Interviewer: The target is CEP250, a centrosomal protein, and the site runs along helices where greasy side chains lie among polar and charged ones. How does a small helical binder cover the former without stranding the latter? These are the sequences.

Target: METRSPGLNNMKPQSLQLVLEEQVLALQQQMAENQAASWRKLKNSQEAQQRQATLVRKLQAKVLQYRSWCQELEKRLEATGGPIPQRWENVEEPNLDELLVRLEEEQQRCESLAEVNTQLRLHMEKADVVNKALREDVEKLTVDWK

Starting minibinder: MEEEEEDDDEERRPIFLAVMIIMLQMINRLQNKYMNLIAELDDADDDEREEIIEEAEEVHEELEELARMMRRFMRRP

Modelled complex:
Amino acid sequence: METRSPGLNNMKPQSLQLVLEEQVLALQQQMAENQAASWRKLKNSQEAQQRQATLVRKLQAKVLQYRSWCQELEKRLEATGGPIPQRWENVEEPNLDELLVRLEEEQQRCESLAEVNTQLRLHMEKADVVNKALREDVEKLTVDWK
Amino acid sequence: MEEEEEDDDEERRPIFLAVMIIMLQMINRLQNKYMNLIAELDDADDDEREEIIEEAEEVHEELEELARMMRRFMRRP
């Protein structure tokens, strides 16, 4: 009774080729899954960056409008010598200039993210070209060698 | 003479496939680096984003080198 579990040293060339071809196909499937996952992650990052950039622009506009209104009221009070508006000591007012600085920092983060997304997209497009060429070459080889 | 030519093809085919496996493994590793860079992006500060751009450029250069190597390897048996 012959044993059928020898090591790779006993494999015929055609059996080794079949094992290697199966491994190539598995790696190509993994590449396709990684490509799809990478594009999905980049798309999600781009959409999140776009939502954040839109929010930052809206907040900047509102803060500038509110600051302008506050400055106009202060100017009218100084011109008339009117009473200073009374506020409760326990009420904290936001520092509009600090908010604008933070919003500018966040706008710069959104621009940096868009730059990185662009660079990663270019790299992934080149990886897609390589993957497509490899799939075509493997298919051609398997047809030519059958 | 024709038997020798067929034997050469049978010996070259597994070697060719083994080289393709190595190249595919390297490409998969580079794709995983892209996924990790993208995952780091949302929480990255300005210095970390600069590092992400630099690492992405290094991945790009490695992919270009692999593409050149693959084209040379695939051109003729």

Designer: That is a matter of matching shape and polarity, position by position. Every structure and binding outcome here comes from a model, and none is a measurement.

Interviewer: Take the binder mutation Ile53→Val. The isoleucine rests against target Val116.

Designer: Predicted binding is essentially unchanged, so the start remains the working design. The candidate cannot be placed reliably, which leaves the valine's contacts unknown.

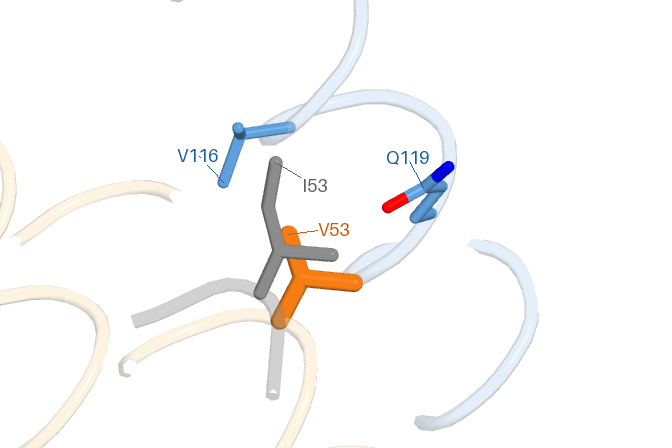
Ile53→Val near target Val116 and Gln119, with the old side chain gray, the new one orange and target residues blue. Each close-up shows one of several predicted models, with close polar atoms joined by dashes; some don't hold up in repeat predictions, and the text doesn't count them.

Interviewer: What about Glu10→Arg, Leu17→Val and Tyr34→Phe? Glu10 grazes target Gln14, Leu17 meets target Leu20 and Glu21, and Tyr34 touches target His123.

Designer: This candidate is expected to be a weaker binder and is dropped. Its pose is uncertain. Shortening Leu17 might cost nonpolar contact, but the mutations cannot be judged separately.

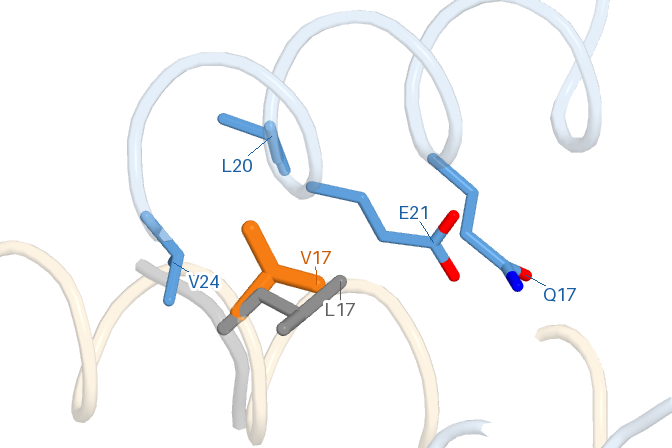
Leu17→Val, laid onto the earlier pose, near target Gln17, Leu20, Glu21 and Val24.

Interviewer: And Pro14→Ile with Met74→Ile? The proline touches target Leu16, the methionine target Asp137.

Designer: Predicted binding is far stronger, and this becomes the working design. Ile14 spreads across target Pro13, Leu16, Gln17 and Leu20, while Ile74 stays against Asp137. Broader nonpolar coverage and a helix freed of proline are plausible reasons, though neither mutation is tested alone.

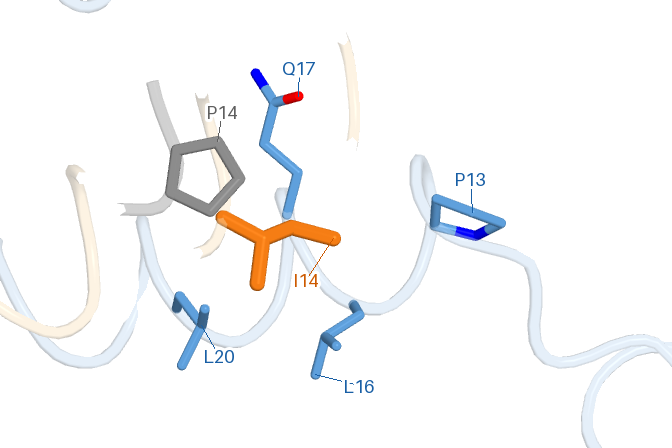
Pro14→Ile beside target Pro13, Leu16, Gln17 and Leu20.

Interviewer: Suppose Ile14→Val trims the side chain covering that patch.

Designer: The prediction hardly moves, and Ile14 stays. Valine gives up target Pro13 but keeps Leu16, Gln17 and Leu20, so a smaller branched side chain apparently suffices.

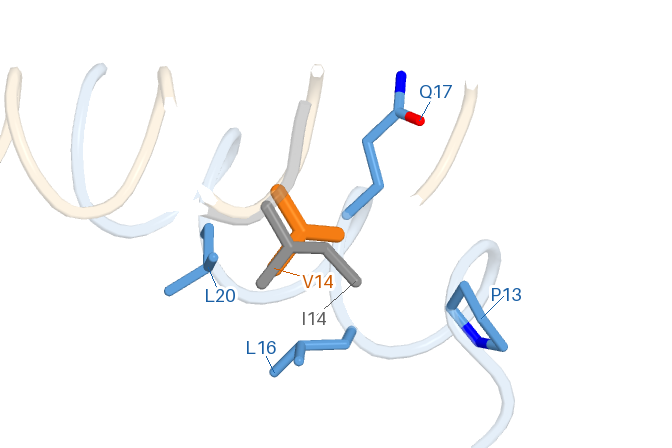
Ile14→Val beside target Pro13, Leu16, Gln17 and Leu20.

Interviewer: How do Phe16→Tyr and Leu24→Glu fare? Phe16 lies against target Leu141 and Trp145, and Leu24 among target Val24, Leu27 and Leu134.

Designer: The pair is computed to be strongly unfavorable and is discarded. No dependable pose emerges. Burying a carboxylate among hydrocarbon side chains means stripping away its water, a likely penalty, although the tyrosine's hydroxyl could also contribute.

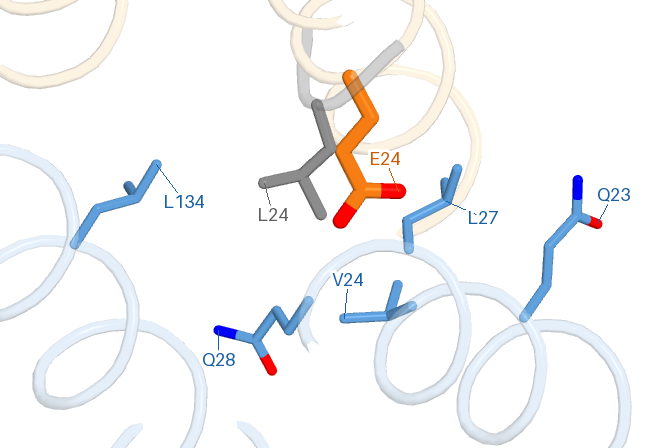
Leu24→Glu, laid onto the earlier pose, near target Gln23, Val24, Leu27, Gln28 and Leu134.

Interviewer: Consider Glu10→Leu, Ile38→Asp and Ile74→Arg. On the target, Glu10 skims Pro13 and Gln14, Ile38 meets Ser38, Lys41 and Leu42, and Ile74 meets Asp137.

Designer: Predicted binding is weaker, so none is kept. Leu10 settles against target Pro13, Gln14 and Gln17, and Arg74 forms a salt bridge with Asp137. However, Asp38 loses target Ser38 and puts a charge beside Leu42, which may outweigh those gains.

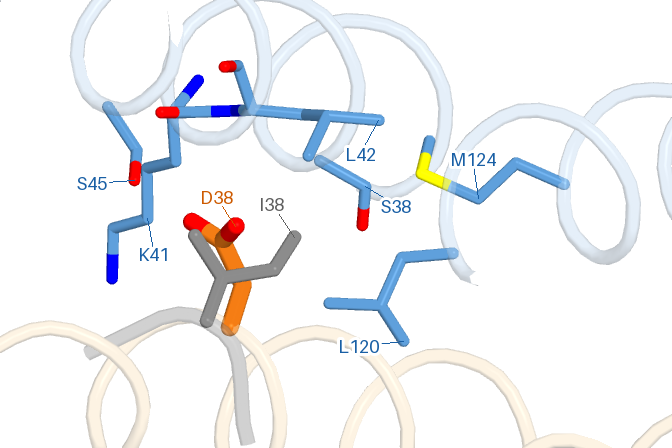
Ile38→Asp with target Ser38, Lys41, Leu42 and Ser45 among its neighbors.

Interviewer: What does Leu63→Ile do? The leucine contacts target Ala127.

Designer: It is computed to be favorable and joins the working design. Ile63 itself has no lasting target contact. Elsewhere, binder Leu24 reaches target Gln28, and binder Gln31 gains a hydrogen bond to the backbone of target Met31, while other contacts lapse. The helices may settle differently, but the contacts offer no clear explanation.

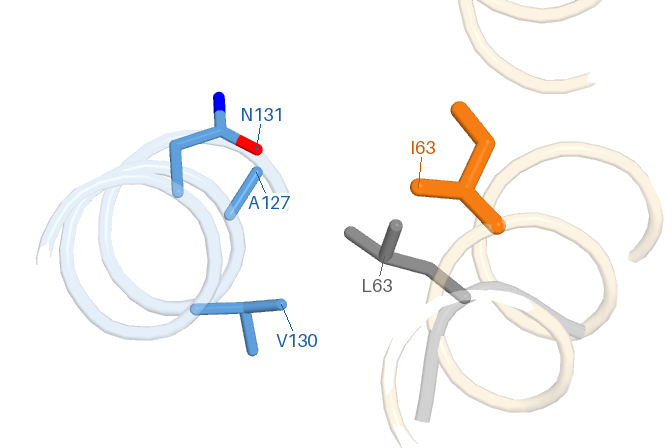
Leu63→Ile near target Ala127, Val130 and Asn131.

Interviewer: Now Asn32→Lys, Met35→Ala and Asp42→Pro. On the target, Asn32 brushes Asn34, Met35 spans Asn34, Ala37, Ser38 and Lys41, and Asp42 hydrogen-bonds to Ser45.

Designer: This candidate is expected to be a stronger binder, and all three carry forward. Lys32 leans on target Asn34, Ala35 keeps only Ser38, and Pro42 rests on Ser45. Binder Ala39 also reaches target Lys41. Less bulk at position 35 may let the helices sit closer, though the credit belongs to the set.

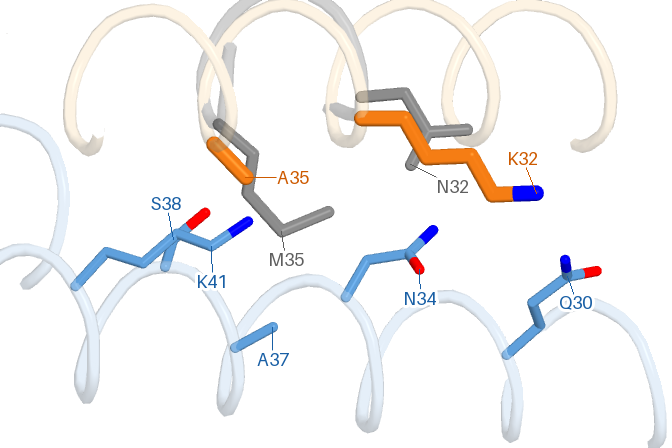
Met35→Ala and Asn32→Lys near target Gln30, Asn34, Ala37, Ser38 and Lys41.

Interviewer: Binder His60 sits against target His123. What happens with His60→Val?

Designer: Predicted binding weakens, so histidine stays. Valine still touches His123, but it may match a flat polar ring less well, and its branching is less comfortable in a helix.

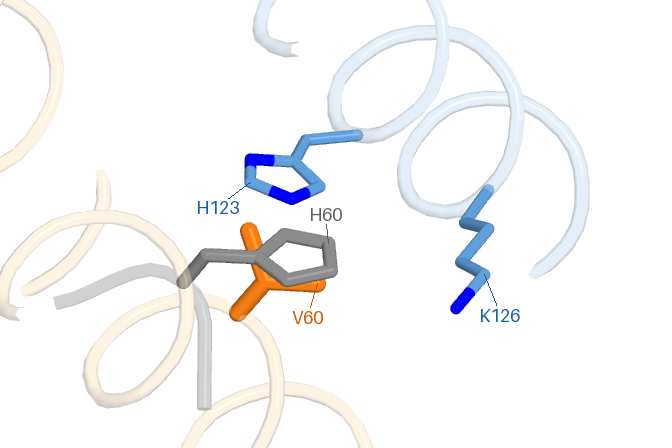
His60→Val beside target His123 and Lys126.

Interviewer: Try Met20→Leu, Asn28→Val and Gln31→Asn. Met20 touches target Val138. Asn28 and Gln31 both hydrogen-bond to target Asn34 and the backbone of Met31, and Asn28 also to the backbone of Leu27.

Designer: The combination is computed to be unfavorable and is set aside. The binder adopts a different pose, with Leu20 at target Leu99, and Val28 and Asn31 at target Glu106. Valine's side chain cannot hydrogen-bond and asparagine is shorter than glutamine, so the original polar network may have helped fix the binder's position.

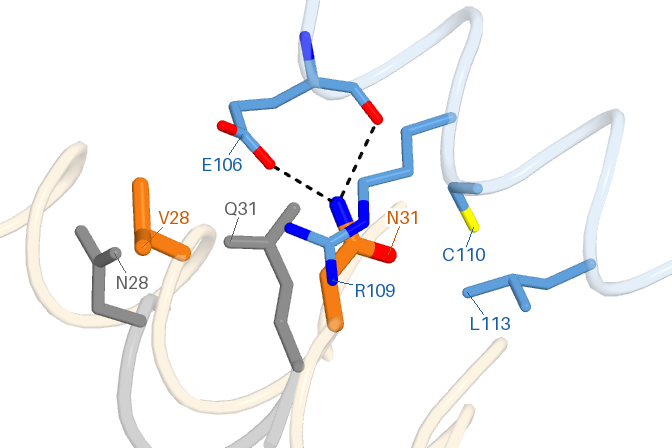
Gln31→Asn and Asn28→Val, with the old binder laid onto the new pose, near target Glu106, Arg109, Cys110 and Leu113.

Interviewer: What of Arg13→Tyr, Ile21→Glu and Arg71→Glu? On the target, Arg13 hydrogen-bonds to Gln17 and touches Trp145, Ile21 nestles among Leu20, Gln23, Val24 and Leu27, and Arg71 forms a salt bridge with Asp137.

Designer: A much weaker binder is expected, and the working design stands. The pose shifts, and none of the new residues holds a stable contact. Glu21 brings charge to a greasy patch and Glu71 would repel Asp137, so either could be responsible.

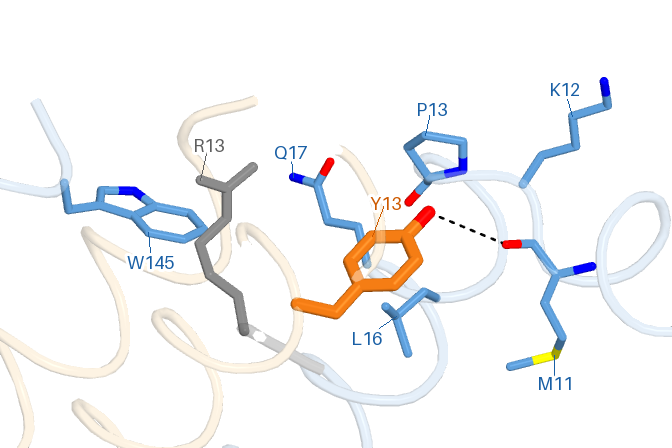
Arg13→Tyr with target Pro13, Leu16, Gln17 and Trp145 among its neighbors.

Interviewer: And Arg13→Phe, Tyr34→Trp and Leu41→Met? Arg13 has those same partners, Tyr34 now touches target Met124, and Leu41 touches target Val116.

Designer: Predicted binding is weaker, and these are left behind. Trp34 adds target Ser38 and Leu120, and Met41 adds Leu113. Phe13 loses the hydrogen bond to Gln17, while binder Phe16 and Leu17 slip off target Trp145. Extra bulk may disturb the fit at that end.

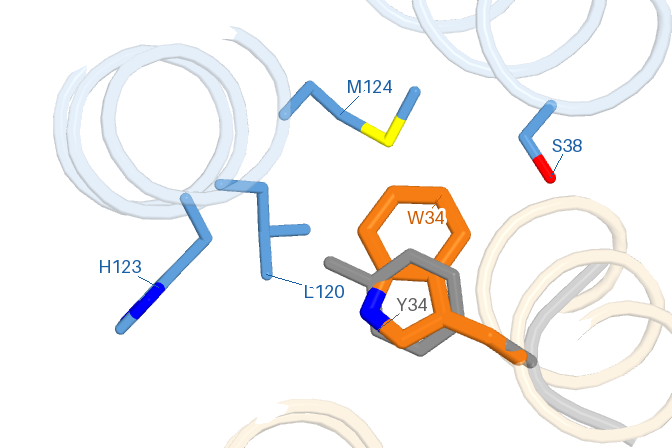
Tyr34→Trp near target Ser38, Leu120, His123 and Met124.

Interviewer: What about Leu41→Trp alone, at that contact with target Val116?

Designer: It is computed to be unfavorable, so leucine remains. Tryptophan touches target Leu113 instead of Val116, suggesting that its rigid ring cannot fit where leucine does.

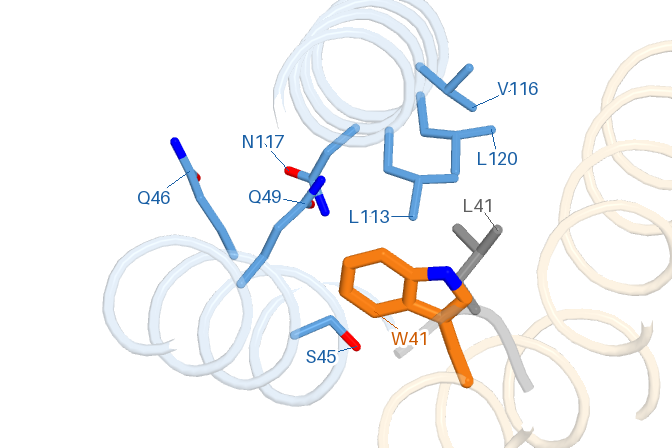
Leu41→Trp with target Ser45, Leu113, Val116 and Leu120 among its neighbors.

Interviewer: Take Asp8→Pro with Gln31→Asn. Asp8 has no regular target partner, while Gln31 hydrogen-bonds to target Asn34 and the backbone of Met31.

Designer: The candidate is expected to bind more weakly and is not adopted. Pro8 is likewise unengaged. Asn31 still touches Asn34 but loses both hydrogen bonds, and binder Asn28 loses its bond to Asn34 too. The shorter amide probably falls short, though proline could also disturb the helix.

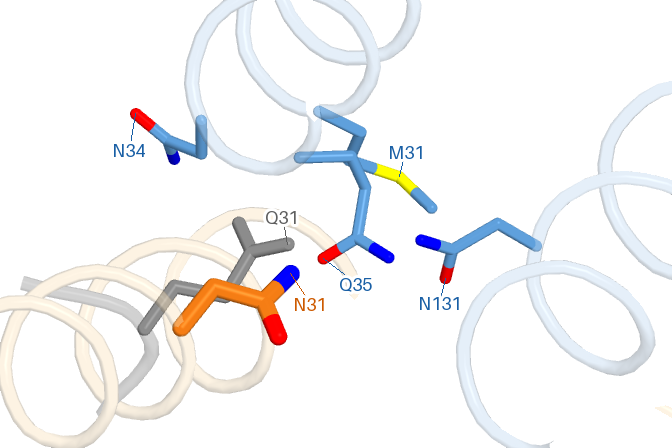
Gln31→Asn near target Met31, Asn34, Gln35 and Asn131.

Interviewer: Binder Ala56 only grazes target Leu120. How does Ala56→Gln compare?

Designer: Predicted binding is about the same, and alanine is retained. Glutamine makes fuller contact with Leu120, but a polar amide may gain little from a leucine surface.

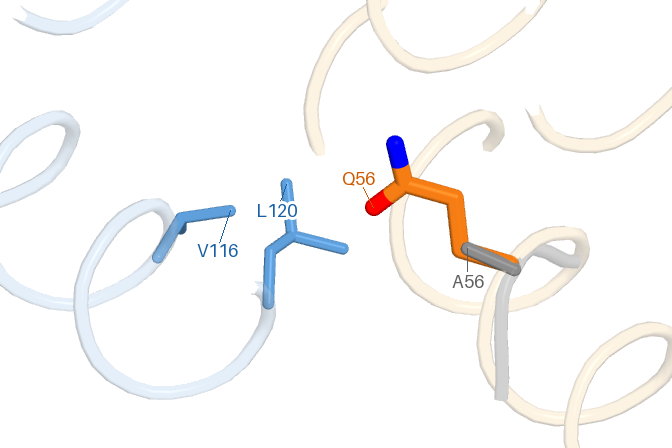
Ala56→Gln near target Val116 and Leu120.

Interviewer: Then Arg13→Pro with Ala18→Leu? Arg13 engages target Gln17 and Trp145, and Ala18 has no consistent partner.

Designer: The pair is computed to be roughly neutral, so the working design is unchanged. Pro13 merely brushes Gln17, while Leu18 reaches target Leu20. That gain may offset the losses, or Arg13 may simply matter little.

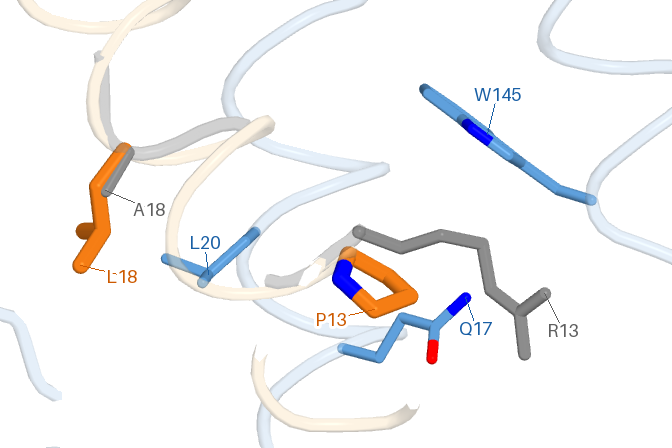
Arg13→Pro and Ala18→Leu near target Gln17, Leu20 and Trp145.

Interviewer: How about Ile14→Trp, Ile21→Thr and Ile53→Val? On the target, Ile14 covers the patch around Leu16, Ile21 the one around Val24, and Ile53 touches Val116.

Designer: Predicted binding is weaker, and the isoleucines stay. Trp14 keeps only target Leu16 and Leu20, Thr21 keeps only Gln23, and Val53 still meets Val116. Since Ile53→Val alone made little difference earlier, poorer coverage at position 14 or 21 is the likelier cause.

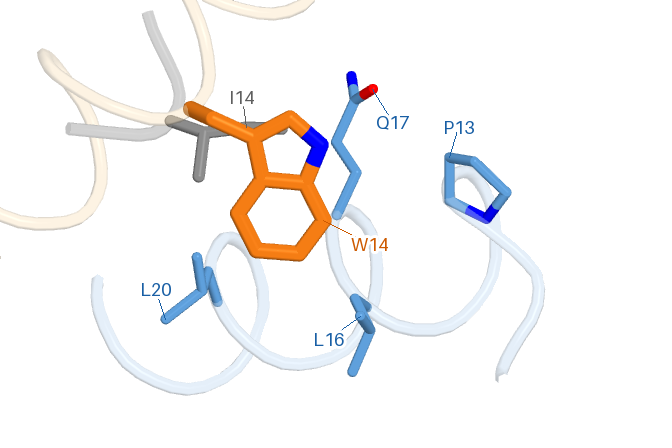
Ile14→Trp beside target Pro13, Leu16, Gln17 and Leu20.

Interviewer: And Glu6→Met, where the glutamate makes no sustained target contact?

Designer: No real change in binding is predicted, and it is not kept. Methionine finds no lasting partner either, so the position appears to lie outside the interface.

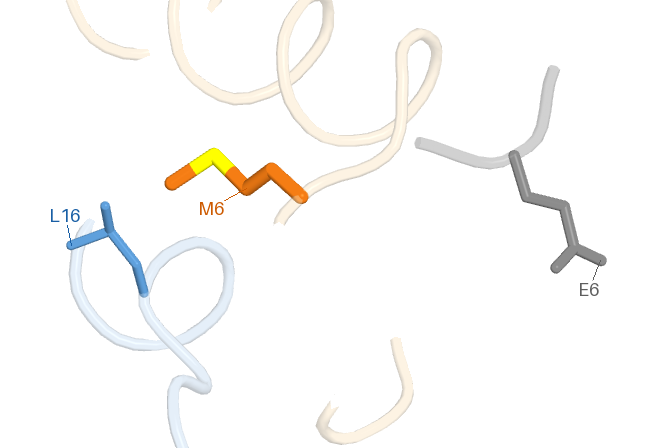
Glu6→Met, with the old binder laid onto the new pose, near target Leu16.

Interviewer: Which design comes out on top?

Designer: The one carrying Pro14→Ile, Asn32→Lys, Met35→Ala, Asp42→Pro, Leu63→Ile and Met74→Ile. Its predicted binding is far stronger than the start's, and its interface is modelled with confidence.

Final minibinder: MEEEEEDDDEERRIIFLAVMIIMLQMINRLQKKYANLIAELPDADDDEREEIIEEAEEVHEEIEELARMMRRFIRRP

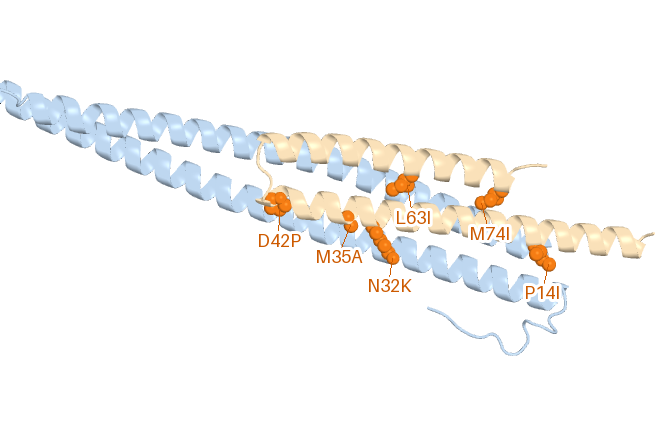
The whole final complex, with the target pale blue, the binder pale orange and side chains that differ from the start as orange spheres.

Interviewer: So what does this target want from a binder?

Designer: The predictions favor a nonpolar stripe on the binder's first helix. Isoleucine or valine at position 14, with Leu17, Ile21 and Leu24, covers the target from Leu16 to Leu27, while binder Phe16 and Met20 meet target Trp145 and Val138. Binder Asn28 and Gln31 supply amides that reach target Asn34 and the nearby backbone. Farther along, the favored set has a small residue at binder position 35 and aliphatic ones at 38 and 41. On the second helix, the predictions favor His60 against target His123, isoleucine at 63, and positive charge facing target Asp137.

They disfavor tryptophan at binder position 41 and valine at 60. Acids at 21, 24, 38 or 71 and a shortened amide at 31 also look best avoided, though that evidence comes from combined mutations.